Engineer: The target is the sulfur relay protein DsrC from Bacteroidota: MEKIIAGKIINMTEDGYLIKSSEWTIDVARELAHEEGLLLLPEHFRVIEFLRHLHTSNQNITLRQISKSNVADIKTLYELFPGAPLKKAARIAGIPKPTSCV

The starting nanobody is: QVQLVESGGGLVQPGGSLRLSCAASGSISSFSSVGWYRQAPGEQRESVASMFSNGGTLYADSVKGRFTISRDNAKNTVALQMNSLKPEDTAVYYCHARNLTPYSLTEYWGQGTQVTVSS

A model of the two together, with the target as the first chain:
């Protein structure tokens, strides 16, 4: 589906994920975060950057992967992205929807 | 404004070791990530090893347990220790530094150093 994000028409999945990760910008991230009720801080961007690295290395996105990296612990991840932290963080990071439930 | 210069590449036999080093011309200690990418002919550049600002690390599955990233903030250097090298590790290795903040994204790449694993 087409959606106006940061003044541009961007194609999204029906679940609201970017189809082309190359169209991601900081402004896209902020607008998507705003839709989730979040104000992005430097700590959010550390997680976002890690997720984008996982994507470019073709690795699965899981809470265990983030925890093993020492980028953020599980408690902090839920504080930064309340509710469904992996799904919210991946959407804001402009990468595909994770297969995880959380 | 920051320049990254790799060293330590070369030709090595399978099972051998190499240590890559990357010297930065300025401080990269506060950057959101530093690390190494590689690109083989006809393939996309892939992340090999990364270190994040809080000391967290990420390794590609193909190198995990064989490669170790380290950083010396006082010397502004990033190193990649590569052990148990395989022919599949043959590539140009690039030093990379990225500073992602809520307001800006800045990236720096080295020129690359060739690593060849061949008998």
């Amino acid at each position: 589906m087409e959606k106006i994000i940061a003044g541009k028409i961007i194609n999204m999945t029906e679940d609201g994920y970017l189809i082309k990760s190359s169209e991601w910008t900081i402004d896209v991230a902020r607008e998507l975060a705003h839709e989730e009720g979040l104000l992005l801080l430097p700590e959010h961007f550390r997680v976002i950057e890690f997720l984008r690295h996982l994507h470019t290395s073709n690795q699965n996105i899981t809470l265990r992967q983030i925890s093993k990296s020492n980028v953020a612990d599980i408690k902090t991840l839920y504080e930064l992205f309340p509710g469904a932290p992996l799904k919210k963080a991946a959407r804001i990071a402009g990468i595909p929807k994770p297969t995880s439930c959380v | 404004q920051v320049q990254l210069v790799e060293s330590g590449g070369g030709l090595v036999q399978p099972g051998g070791s190499l240590r890559l080093s990357c010297a930065a011309s300025g401080s990269i200690s506060s950057f959101s990530s530093v690390g190494w990418y590689r690109q083989a002919p006809g393939e996309q550049r892939e992340s090999v090893a990364s270190m994040f600002s809080n000391g967290g690390t990420l390794y590609a599955d193909s190198v995990k347990g064989r490669f170790t990233i380290s950083r010396d903030n006082a010397k502004n250097t990033v190193a990649l220790q590569m052990n148990s090298l395989k022919p599949e590790d043959t590539a140009v290795y690039y030093c990379h530094a990225r500073n992602l903040t809520p307001y800006s994204l800045t990236e720096y790449w080295g020129q690359g150093t060739q690593v060849t694993v061949s008998s």

Analyst: The structures and binding effects discussed here may be plausible, but all are computed rather than measured.

Engineer: Numbering sequentially along each chain, what does L100W in the binder's CDR3 do?

Analyst: Predicted binding is weaker. Leucine sits against target W24, I26, F45 and E49, whereas the tryptophan variant cannot be placed reliably. The larger ring may not fit this mostly hydrophobic patch.

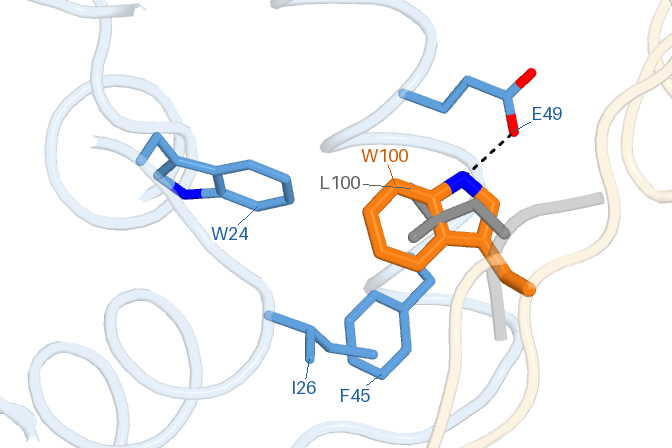
L100W beside target W24, I26, F45 and E49, with the old side chain gray, the new one orange and target residues blue. Here and below, any dashes link polar atoms that lie close in one sampled model; the text goes by what most predictions agree on, which may be fewer bonds.

Engineer: What about S53Y in CDR2?

Analyst: It gives a large predicted gain and becomes the parent sequence. Serine hardly reaches target R46, while tyrosine rests against it, plausibly covering part of the long arginine side chain. Elsewhere, binder S47 gains a hydrogen bond to target H53, binder L58 meets target Q59, and binder S32 trades its hydrogen bond to target E49 for packing.

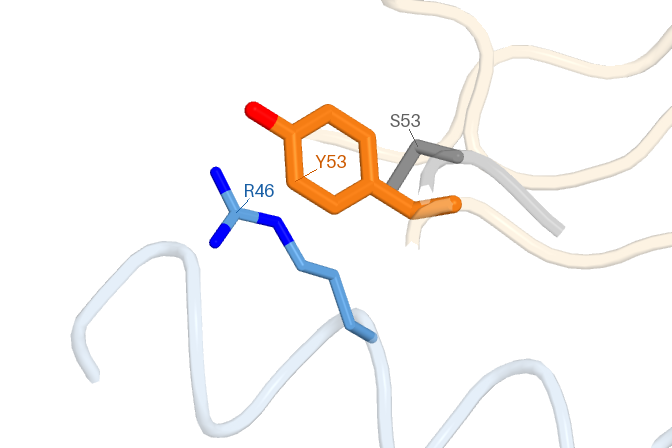
S53Y with target R46.

Engineer: And G56E, in the same loop?

Analyst: Computed binding goes down sharply. Glycine only grazes target N70 and V71. Glutamate lies against target S69 and N70 and hydrogen-bonds to the latter, but binder F52 loses target V71 and binder S47 loses its bond to target H53. Making room for a side chain may shift the interface.

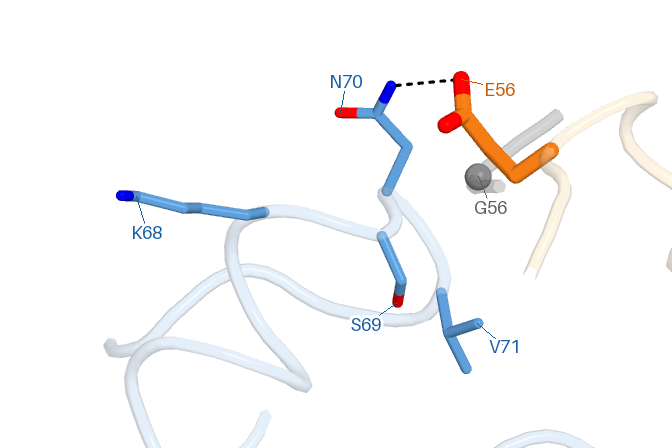
G56E with target K68, S69, N70 and V71.

Engineer: How does T101N in CDR3 fare?

Analyst: It ranks about the same. Both polar side chains only skim target I26 and F45, so there seems little to gain or lose.

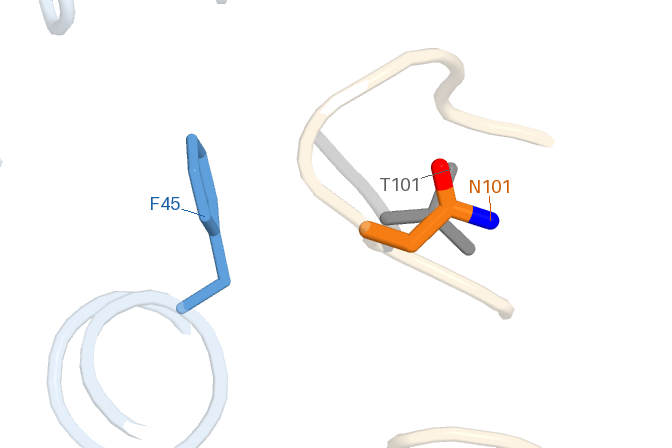
T101N with target F45.

Engineer: Back in CDR2, what does Y59H do?

Analyst: Predicted binding is essentially unchanged. Tyrosine's backbone hydrogen bond to target Q59 gives way to a faint contact, suggesting that this bond is dispensable.

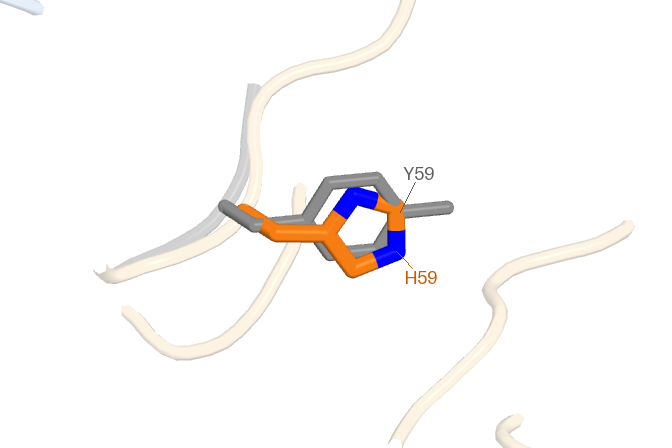
The binder's Y59H change.

Engineer: The next step is L105D in CDR3. What happens?

Analyst: Computed binding goes up, and the change joins S53Y in the parent sequence. Either residue just brushes target I26. Binder S32 regains its hydrogen bond to target E49, while binder R98 loses its salt bridge to that residue. These contacts do not clearly explain the gain.

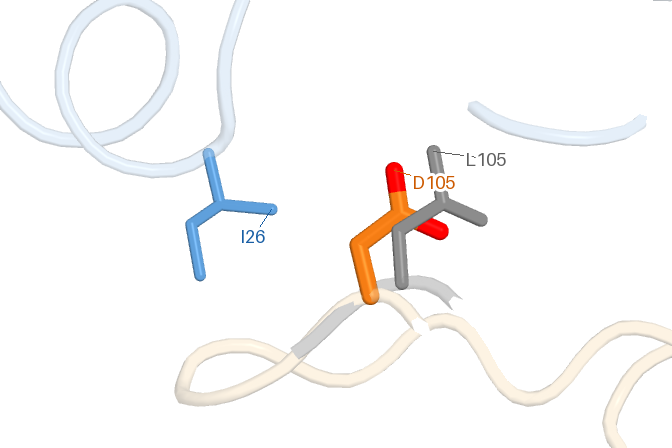
L105D with target I26.

Engineer: What about nearby Y103R?

Analyst: It is computed to be neutral. Arginine, like tyrosine, stays at the fringe of target I26 and R30. Binder R98 comes near the similarly positive target R52, at no evident cost.

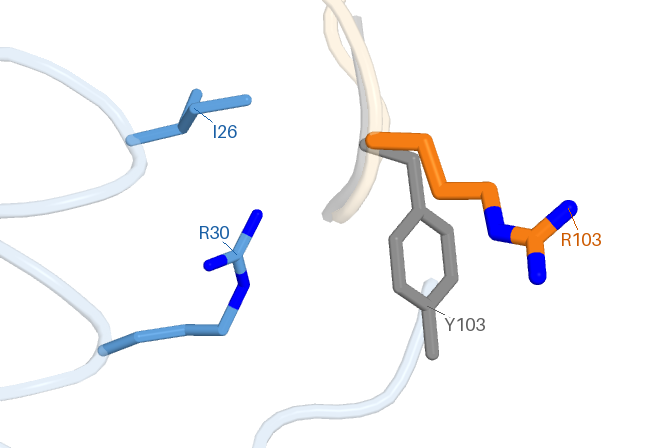
Y103R with target I26 and R30.

Engineer: How does G56L compare with the parent sequence?

Analyst: It ranks far worse. Glycine lightly touches target S69 and N70. Leucine presses against target F50 and S69, while binder L58 loses its contacts with target F50 and Q59. Since charged and hydrophobic replacements both suffer, the position probably needs glycine's small size or backbone freedom.

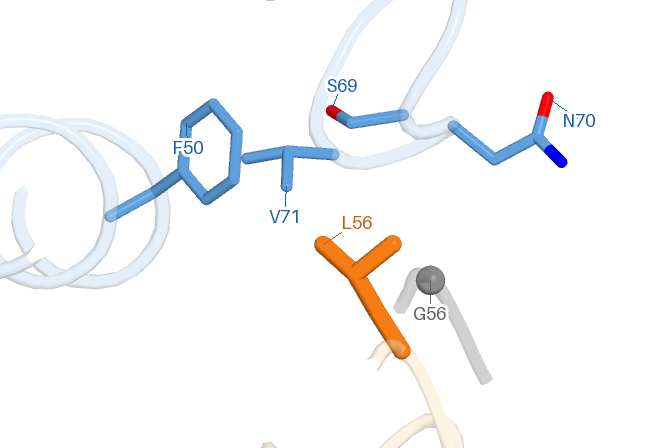
G56L with target F50, S69, N70 and V71.

Engineer: What does an aromatic ring do in T101F?

Analyst: Computed binding holds level. Phenylalanine engages target I26 and F45 no more than threonine does. Binder Y103 and D105 settle against target R30 and I26 respectively, while binder S50 loses its hydrogen bond to target H53.

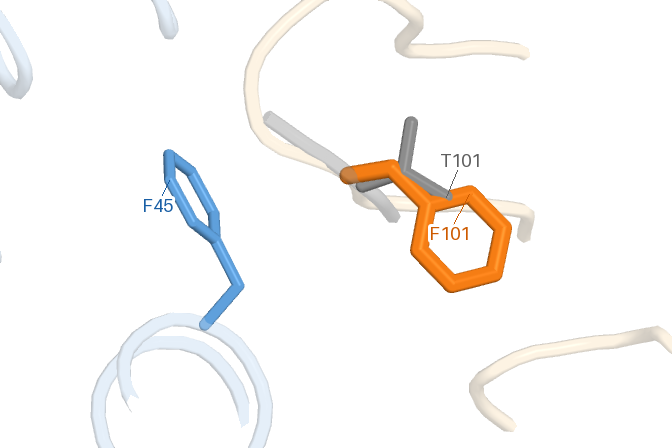
T101F with target F45.

Engineer: And S50F in CDR2?

Analyst: There is no clear predicted gain or loss. Serine both touches and hydrogen-bonds to target H53, and phenylalanine keeps the contact without the bond. Binder L58 also loses contact with target Q59.

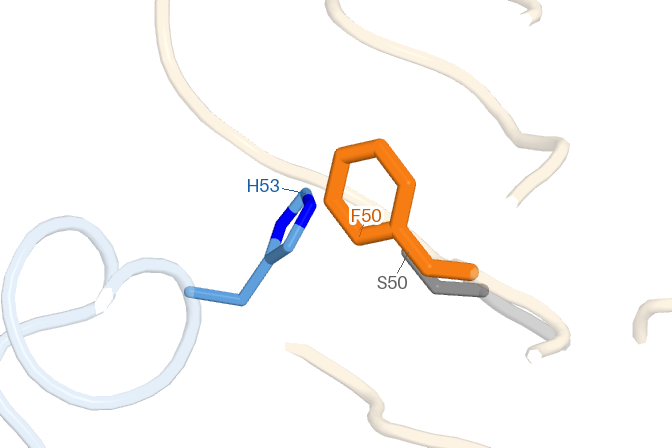
S50F with target H53.

Engineer: What about S50H?

Analyst: This also ranks alongside the parent sequence. Histidine lies against target H53 without serine's hydrogen bond. Target Q59 gains a bond from binder K64 and loses its contact with binder L58.

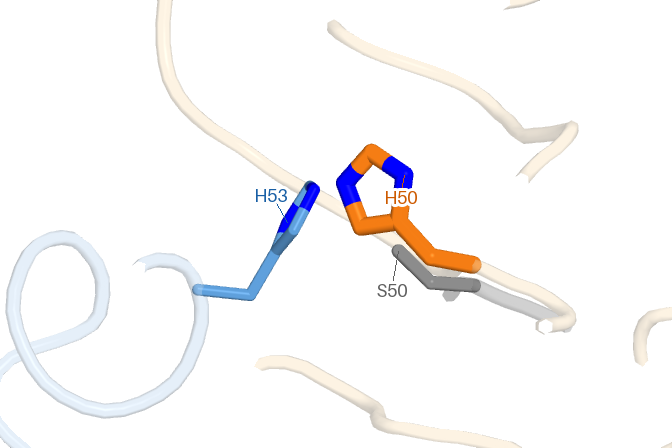
S50H with target H53.

Engineer: What comes of R98N in CDR3?

Analyst: A predicted loss. In the parent sequence, arginine has only marginal contact with target W24 and E49, whereas asparagine hydrogen-bonds to E49. The new bond does not account for the result, though removing a positive charge near that glutamate might.

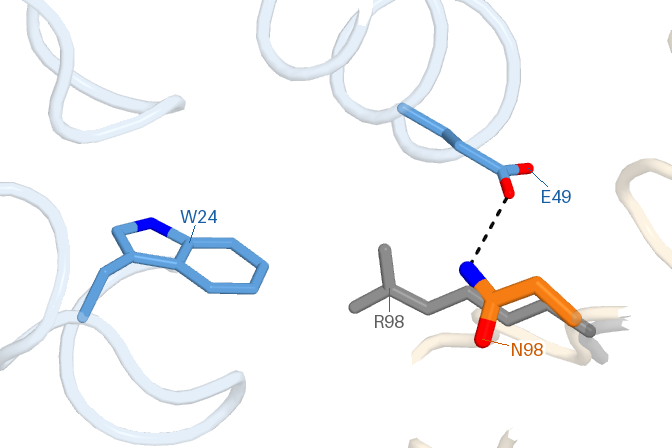
R98N with target W24 and E49.

Engineer: How does Y53Q turn out?

Analyst: Predicted binding stays about the same, and tyrosine is kept. Glutamine makes much less contact with target R46, and binder L58 slips off target Q59. That argues against the ring's packing being the whole reason for the earlier gain over serine.

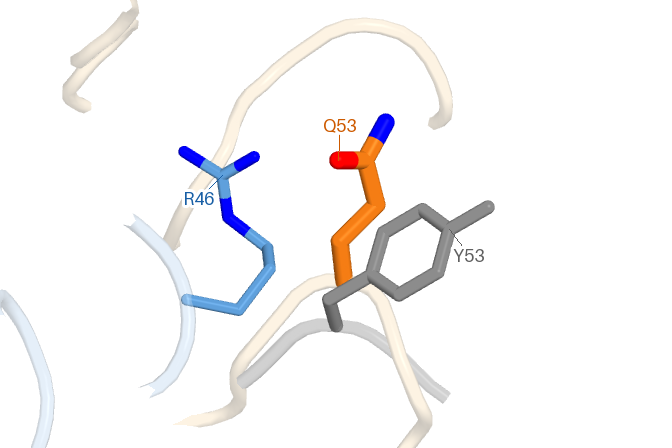
Y53Q with target R46.

Engineer: And Y59K?

Analyst: The ranking hardly moves. Lysine keeps the hydrogen bond to target Q59, which uses the binder's backbone and so need not depend on tyrosine.

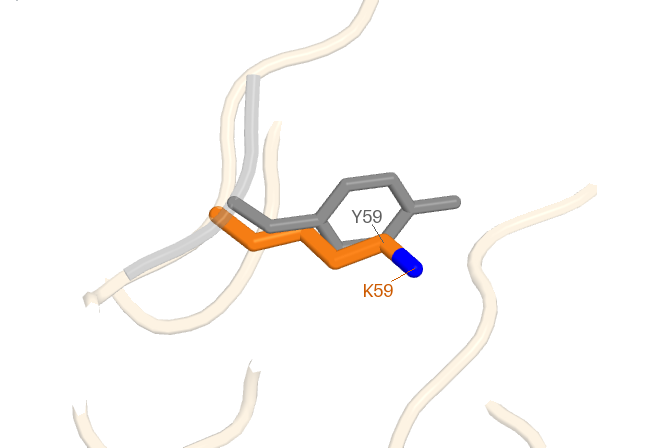
The binder's Y59K change.

Engineer: What does lengthening the acid with D105E do?

Analyst: It is computed to be unfavorable. Both acids scarcely reach target I26. Binder R98 approaches target R52, but that pairing of like charges also appears with Y103R without penalty, so the cause remains unclear.

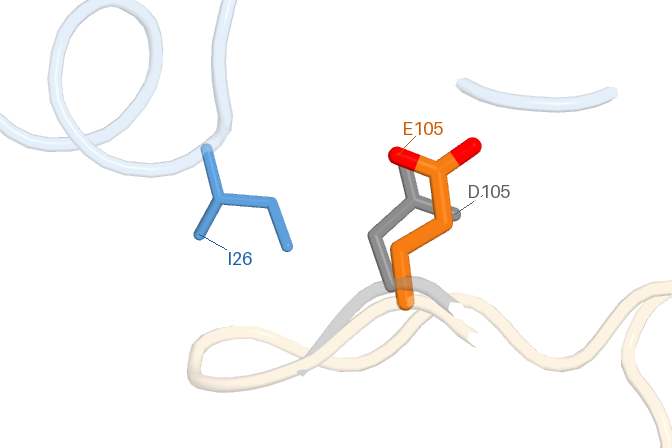
D105E with target I26.

Engineer: What happens when S50G removes a side chain?

Analyst: Computed binding is much the same. Serine's contact and hydrogen bond with target H53 disappear, while binder Y53 gains a hydrogen bond to target R46. With glycine, histidine and phenylalanine all tolerated, serine's bond looks optional.

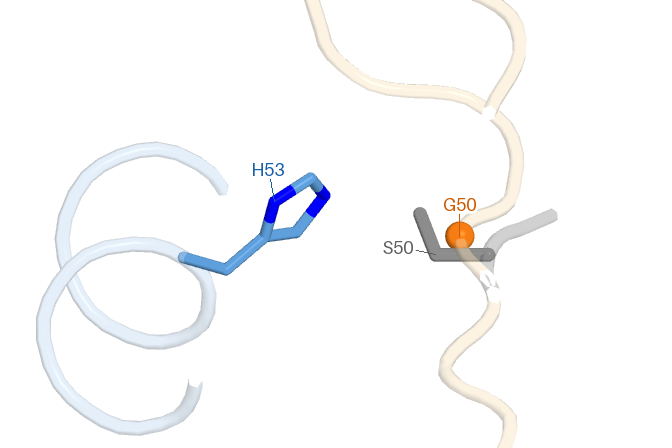
S50G with target H53.

Engineer: In CDR1, what about S32R?

Analyst: Predicted binding is far weaker. Serine hydrogen-bonds to target E49, while arginine loses that bond and ends up near the positive target R46. Repulsion and the missing bond probably both contribute.

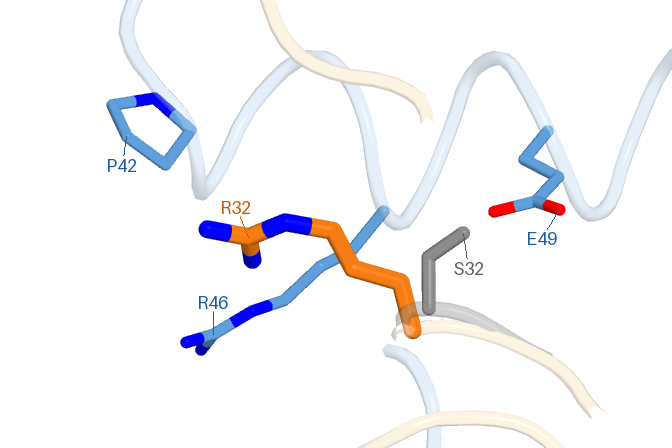
S32R with target P42, R46 and E49.

Engineer: How does L58I in CDR2 fare?

Analyst: It ranks better and is carried into the parent sequence. Isoleucine keeps leucine's contacts with target F50, H53 and L54 but leaves target Q59, which hydrogen-bonds to binder K64. Binder Y53 and N54 gain packing against target V71 and N70 respectively. Branching closer to the backbone may help seat the loop.

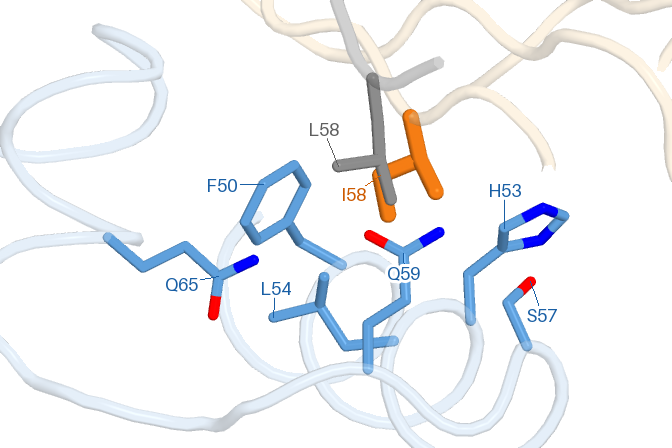
L58I with target F50, H53, L54, S57, Q59 and Q65.

Engineer: And N54F in that loop?

Analyst: Computed binding goes down. Asparagine touches target N70 and hydrogen-bonds to its backbone. Phenylalanine spreads across target F50, S69, N70 and V71, but that bond is gone. Binder S47 also loses its bond to target H53, and binder Y53 loses target V71. Broader packing apparently does not repay those losses.

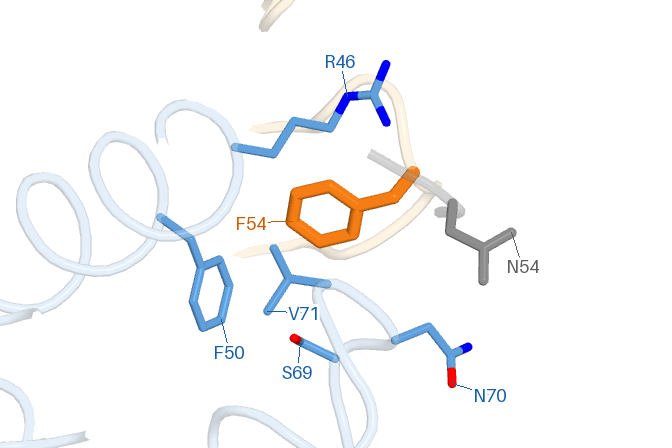
N54F with target R46, F50, S69, N70 and V71.

Engineer: Which design is best overall?

Analyst: S53Y/L58I/L105D, whose predicted binding is far stronger than the starting design's, with a confidently modelled interface. Its sequence is: QVQLVESGGGLVQPGGSLRLSCAASGSISSFSSVGWYRQAPGEQRESVASMFYNGGTIYADSVKGRFTISRDNAKNTVALQMNSLKPEDTAVYYCHARNLTPYSDTEYWGQGTQVTVSS

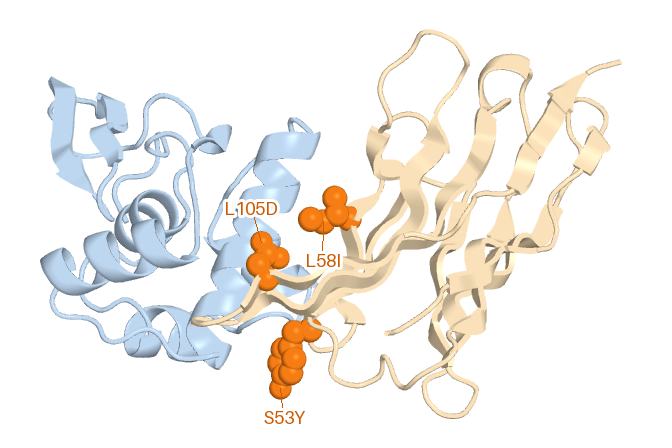
The final complex, with the target pale blue, the binder pale orange and the S53Y/L58I/L105D side chains as orange spheres.

Engineer: What does this target want from a binder?

Analyst: The predictions favor well-fitted hydrophobic side chains on two patches. Binder F52 and I58 cover the area around target F50 and H53, with isoleucine preferred to leucine at 58. Binder L100 and P102 cover target W24, L41, P42 and F45, although F52 and P102 are never varied.

Around those patches, they favor small polar binder residues: S32 bonding to target E49, and N54 to the backbone of target N70. They also favor tyrosine or glutamine at binder position 53, glycine at 56, arginine over asparagine at 98, and aspartate at 105. Binder positions 50, 59, 101 and 103 tolerate the changes tried.

The things to avoid in the binder are tryptophan at 100, bulky side chains at 56, phenylalanine at 54, and arginine at 32 beside target R46. Extra contacts alone do not ensure stronger predicted binding, particularly when they displace existing ones.